The target was a WGR domain-containing protein from Kibdelosporangium.

Target sequence: MRDLIVASWQKRVTWRRIRPVVKALDARQGTVLRDRRYGGRLVAPGRGITSIRQCSEDEAVEHLLEAAAKAGYGEHQVIMNGRKRSLTFEPPDGLPFLWIEFFPAGTPIRGRGPTPVPDGHTGIVFSFG

Starting minibinder: SEEEKEEAFFKEMGKKIEEIKAKGLNKQEQAEALLKDYSEIESKYFPEELGAYFINLLKVLRQ

Modelled complex:
């Protein structure tokens, strides 16, 4: 638990590292439902961006894998939780940790209440740290 | 309070991380186990929050 406490100077460094990756991934594309920077006494600094985009889940995954590779990320892992797919990327030096969750049409986005993602759209949650 | 919820959440997740470490899983299996536990426990404490804490916990698991 103490390992999760982060000094305040680390917050500024981390948020500075995150900003260019947000741009490189075009993480604010579509309708942005939430964009929150975080970092508390017990939580390492990070940023979360929730959006919906007019595309299929497969299209979103393909696009974001390509964008992540262009941004300098190497290997990723596909993590399943039931039917939900997400991607984690171990960062090379200088890049933040990256986790991308996908919510297909008809699925509520975690943390955004019961309203399902509209037909023809995919909900995407970026977590940078 | 939010601080009390955060402390309870990380205490519970800390126990799960130790359990996961004890299983001798590979990296992929560890990430999947962590996400499953995280999803169940996060919704208990932060039903409206982003999954931002998952990255923190994954970093801890991989130390």
């Amino acid at each position: 638990m103490r390992d999760l406490i982060v000094a305040s100077w680390q917050k500024r460094v981390t948020w500075r590292r995150i900003r260019p990756v947000v741009k490189a991934l075009d993480a604010r594309q579509g309708t942005v439902l939430r964009d929150r920077r975080y970092g508390g006494r017990l939580v390492a600094p990070g940023r979360g961006i929730t959006s919906i985009r007019q595309c299929s889940e497969d299209e979103a995954v393909e696009h974001l894998l390509e964008a992540a590779a262009k941004a300098g990320y190497g290997e990723h892992q596909v993590i399943m939780n039931g039917r939900k797919r997400s991607l984690t990327f171990e960062p090379p030096d200088g890049l933040p940790f990256l986790w991308i969750e996908f919510f297909p049409a008809g699925t509520p986005i975690r943390g955004r209440g019961p309203t399902p993602v509209p037909d023809g759209h995919t909900g995407i949650v970026f977590s940078f740290g | 309070s939010e601080e009390e919820k955060e402390e309870a959440f990380f205490k519970e997740m800390g126990k799960k991380i130790e359990e996961i470490k004890a299983k001798g899983l590979n990296k992929q299996e560890q990430a999947e186990a962590l996400l499953k536990d995280y999803s169940e426990i996060e919704s208990k404490y932060f039903p409206e929050e982003l999954g931002a804490y998952f990255i923190n916990l994954l970093k801890v698991l991989r130390q």

All structures and changes in binding described here were computed, not measured.

## Step 1: I55V

After I55V, the binder was predicted to bind tighter. In helix 3, I55 had rested against target F97, W99, S127 and F128, whereas valine met S127 and G129. Binder A52 lost its backbone hydrogen bond to target Y38, and binder F54 left target I79. The shorter side chain may have fitted better, though the contacts alone did not explain the gain. This variant became the working design.

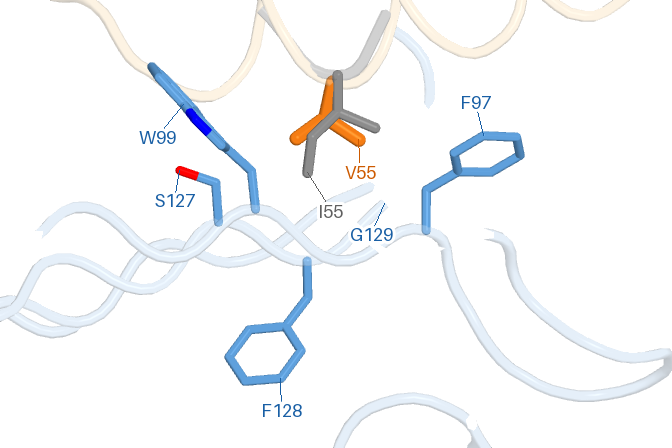
I55V, with the old side chain in gray, the new one in orange, and target F97, W99, S127, F128 and G129 in blue. These views use one predicted model apiece and draw its polar contacts as dashes; only those that persist from model to model count as bonds in the text.

## Step 2: L58D

L58D greatly impaired predicted binding and was dropped. This helix 3 leucine had lain against target T88 and F97, and the variant could not be placed reliably. A charged carboxylate was probably a poor partner for the phenylalanine ring.

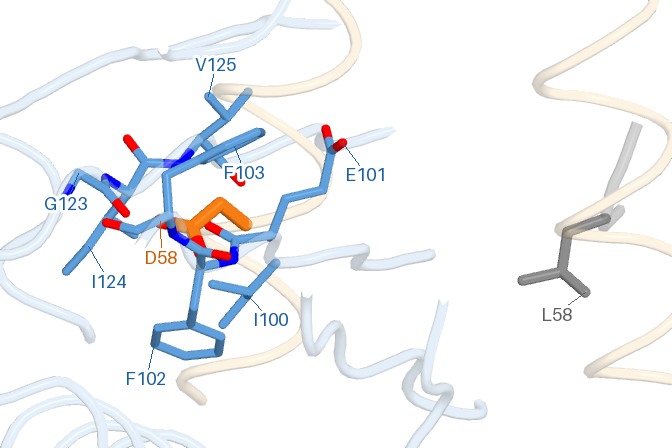
L58D laid onto the earlier design's pose, with target I100 to F103 and G123 to V125.

## Step 3: V55L

Variant V55L had lower expected affinity than the working design. Valine had touched target S127 and G129; leucine left the binding arrangement uncertain. Leucine is also hydrophobic, but its longer reach may have crowded the target strand. Valine stayed.

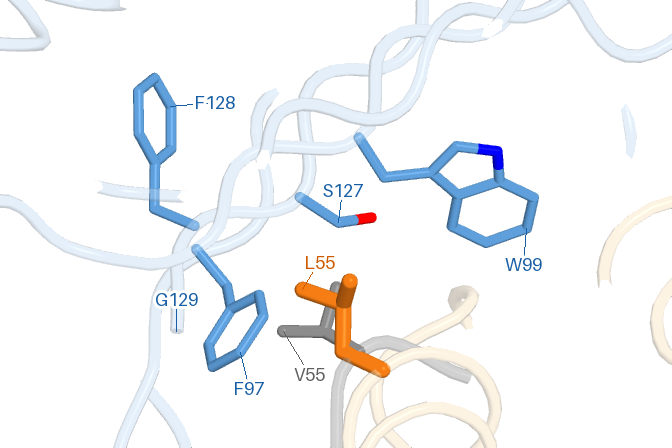
V55L beside target F97, W99 and S127 to G129.

## Step 4: V55K

Modelled binding moved downward after V55K, so valine was kept again. No dependable structure showed what replaced its contacts with target S127 and G129. Lysine added both length and a charge that would be costly to bury.

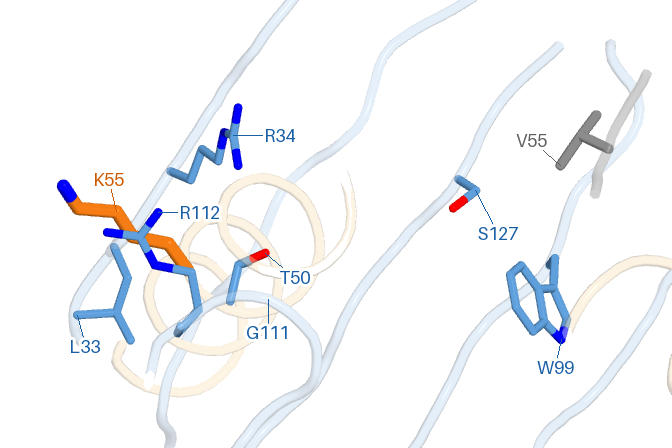
V55K superimposed on the earlier design's pose, with target residues including R34, W99, R112 and S127.

## Step 5: Q28M

For Q28M, computed binding strength shrank, and the swap was set aside. In helix 2, Q28 had leaned on target Q77 and hydrogen-bonded to the backbone of target V78. Methionine lacks the amide for that bond, a plausible cause, although the variant's position was unresolved.

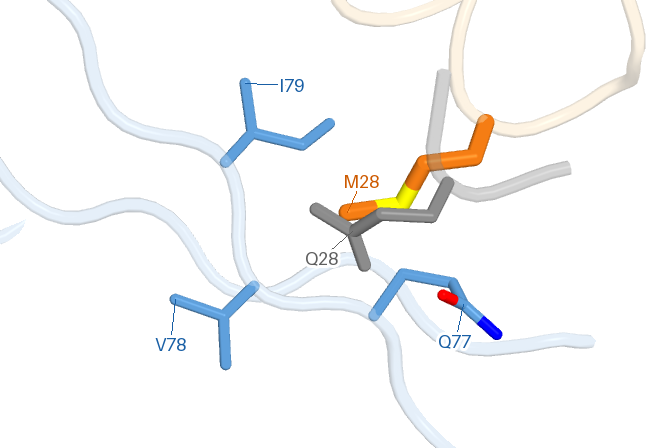
Q28M with target Q77, V78 and I79.

## Step 6: E7D

Next to the working design, E7D was predicted to bind worse and was not kept. In helix 1, E7 had formed a salt bridge with target R41. Aspartate retained the charge but, one carbon shorter, may have lacked the reach. There was no trustworthy pose to confirm this.

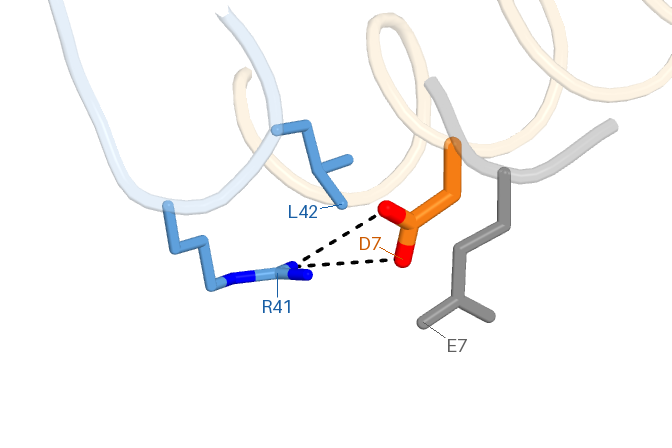
E7D with target R41 and L42.

## Step 7: L35V

After L35V, the binder was expected to bind much tighter. The helix 2 leucine had contacted target I79 and W99; valine kept both and added N81. Binder A31 also gained contact with target Q77 and T88, and binder Y38 with target W99. A smaller hydrophobic side chain seemingly let the helix settle closer to the target's strands. The swap joined I55V in the working design.

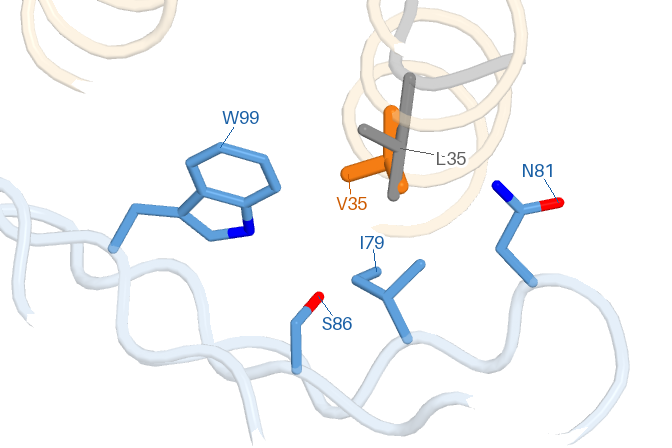
L35V among target I79, N81, S86 and W99.

## Step 8: R62E

R62E severely weakened modelled binding and was discarded. Near the end of helix 3, R62 had lain against target E90 and F97 and formed a salt bridge with E90. Glutamate made no lasting contact, probably because E90 repelled it. Binder K27 also lost its salt bridge to target E75, and new hydrogen bonds from binder Q28 and E32 did not compensate.

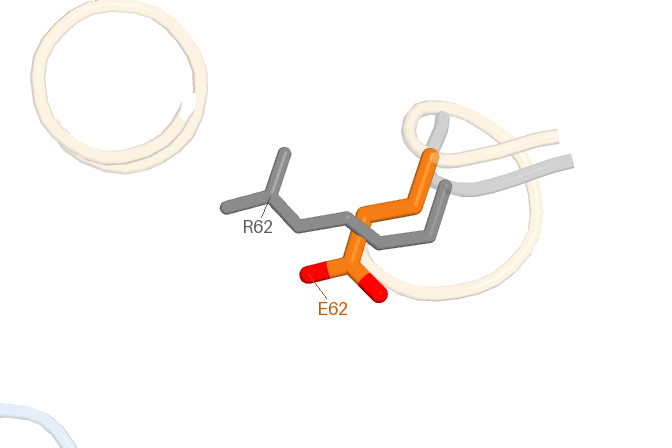
R62E with the old binder laid onto the new pose and no target residue near enough to draw.

## Step 9: L58A

Predicted affinity was far lower for L58A than for the working design. Leucine's contacts with target T88 and F97 gave way to an alanine contact with W99, and the binder shifted. Together with L58D, this suggested that the site needed hydrophobic bulk, since an uncharged but small residue also fell short. Leucine remained.

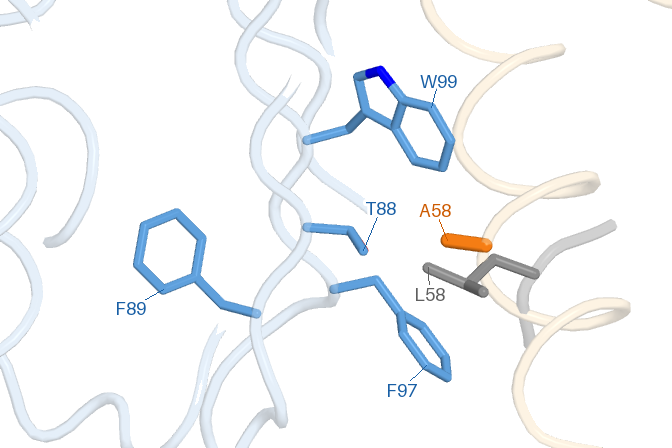
L58A with target T88, F89, F97 and W99.

## Step 10: G51R

Computed binding fell sharply after G51R, and glycine was retained. This loop residue had only grazed target W99 and S127, and the arginine variant found no clear placement. There may have been no room for a long side chain, or the loop may have needed glycine's backbone freedom.

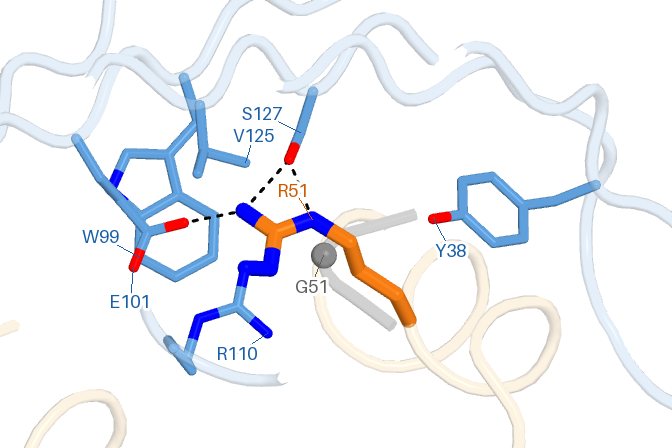
G51R with target residues including Y38, W99, R110 and S127.

## Step 11: S39L

With S39L, expected binding strength dropped steeply, so serine stayed. In helix 2, S39 had hydrogen-bonded to target N81. The variant's pose was uncertain, but leucine could not make that bond and presumably put nonpolar bulk beside a polar amide.

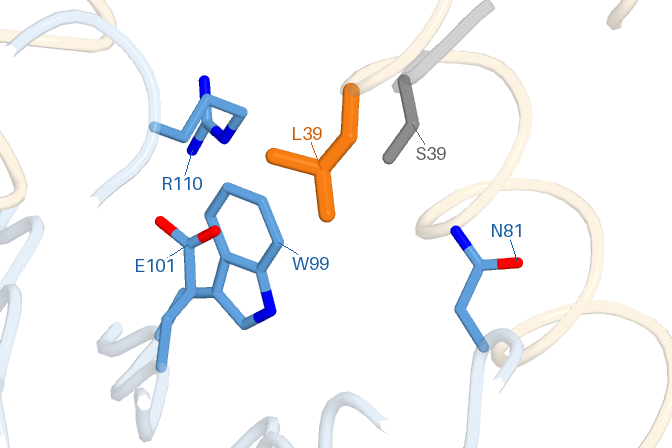
S39L overlaid on the earlier design's pose, with target N81, W99, E101 and R110.

## Step 12: K27Y

Compared with the working design, K27Y bound far worse in the model and was rejected. In helix 2, K27 had formed a salt bridge with target E75 and touched E90. Tyrosine yielded no reliable complex, perhaps because it offered these acidic residues no positive charge.

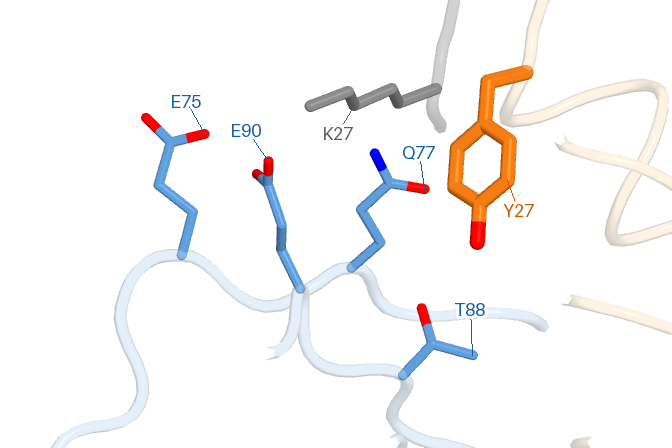
K27Y with target E75, Q77, T88 and E90.

## Step 13: Y53I

After Y53I, the binder was predicted to bind much more loosely. In helix 3, Y53 had rested on target V43; with isoleucine, the interface could not be resolved. A broad ring may have covered the valine better than a branched side chain could. Tyrosine was kept.

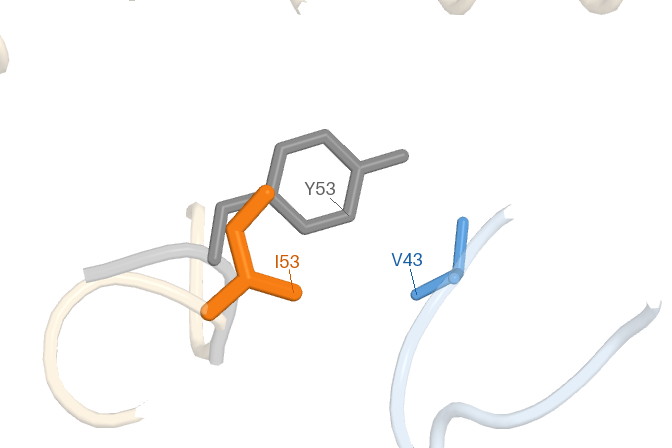
Y53I beside target V43.

## Step 14: V55F

V55F strongly impaired computed binding and was dropped. In the current working design, V55 touched target F97, L98, S127 and G129. Phenylalanine kept only F97 and G129, while binder A31 lost target Q77 and T88, and binder V35 lost target N81. Isoleucine, leucine, lysine and phenylalanine had all ranked below the smaller valine, which suggested limited space.

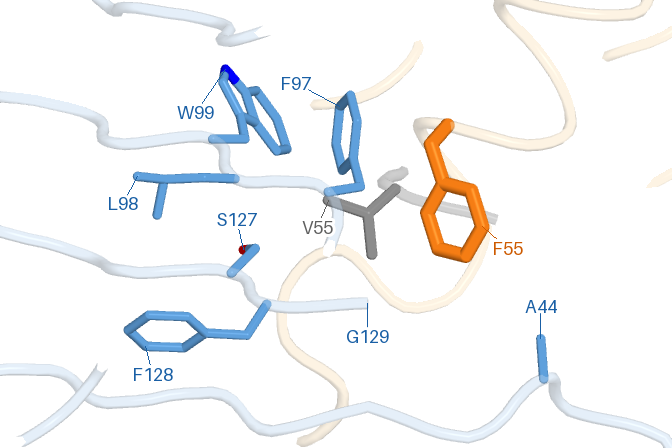
V55F with target A44, F97 to W99 and S127 to G129.

## Step 15: E49L

Variant E49L had far lower modelled affinity than the working design. The loop glutamate had formed a salt bridge with target R110, despite lying near the like-charged target E101. Leucine instead met target Y38 and V43, the binder shifted, and its K27 lost the bridge to target E75. The new packing apparently could not replace the charge pairing, and glutamate stayed.

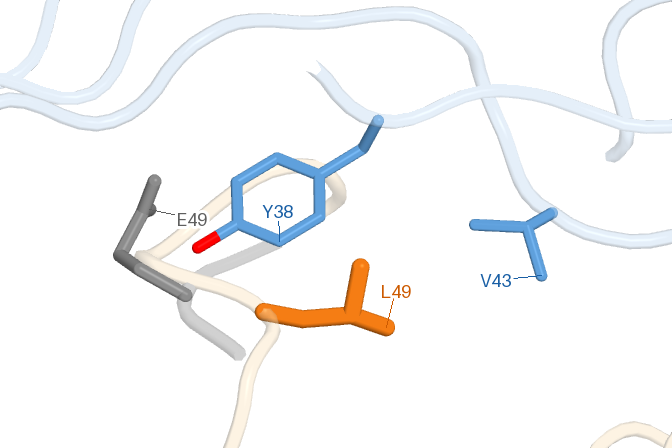
E49L with the old binder laid onto the new pose, beside target Y38 and V43.

## Step 16: K27I

Predicted binding moved far downward after K27I, so lysine remained. No credible pose showed a substitute for its contacts with target E75 and E90. Both an aromatic and an aliphatic replacement had now fared poorly, pointing to the positive charge as the likely requirement.

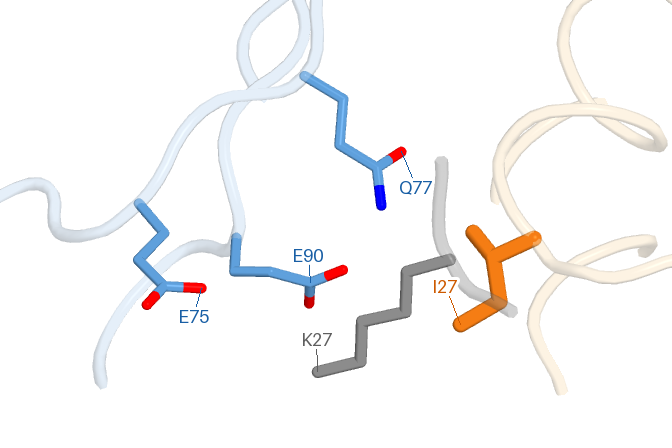
K27I with target E75, Q77 and E90.

## Step 17: A52P

For A52P, computed binding strength grew greatly, and the swap was carried forward. Proline lay against target Y38 just as alanine had. Nearby, binder F46 gained a backbone hydrogen bond to target R110, and binder E49 gained a salt bridge with target R34 and contact with G111. Binder A31, V35 and V55 lost contact with target T88, N81 and G129, respectively. Proline restricts the backbone and may have held the loop in a shape that suited the target.

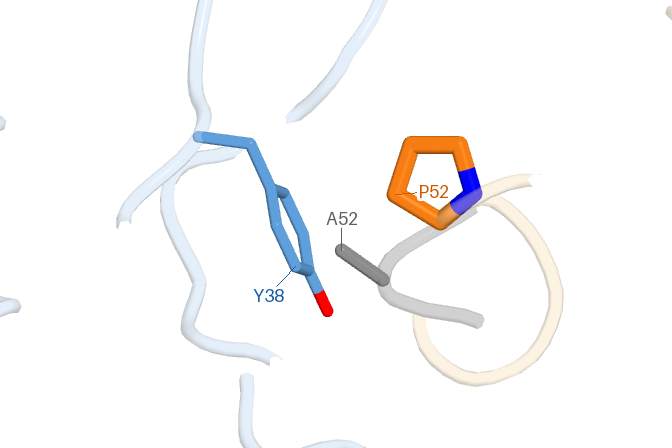
A52P beside target Y38.

## The resulting design

The best design combined I55V, L35V and A52P. It was predicted to bind far better than the start, with a confidently modelled interface.

Final sequence: SEEEKEEAFFKEMGKKIEEIKAKGLNKQEQAEALVKDYSEIESKYFPEELGPYFVNLLKVLRQ

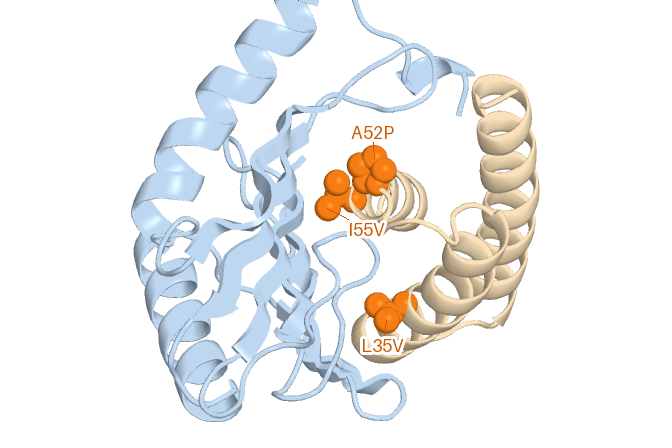
The whole final complex, with the target in pale blue, the binder in pale orange and the side chains changed from the start as orange spheres.

## What the predictions favored

The predictions favored a closely fitted hydrophobic center: binder V35 against target I79 and W99, binder V55 against target F97, L98 and S127, and the larger binder L58 against target T88 and F97. Alongside, they preferred the ring of binder Y53 on target V43, and a loop with glycine at 51 and proline at 52.

Around that center, they favored complementary charges and hydrogen bonds. Positive binder K27 and R62 paired with target E75 and E90, respectively, and negative binder E49 with target R34 and R112 in the final complex. Polar binder Q28 and S39 bonded to the target's V78 backbone and N81.

By these predictions, a binder should avoid side chains larger than valine at 35 and 55, small or acidic ones at 58, and hydrophobic ones at 28, 39 and 49. It should also avoid arginine at 51, isoleucine at 53, shortening the glutamate at 7, and losing the positive charge at 27 or 62.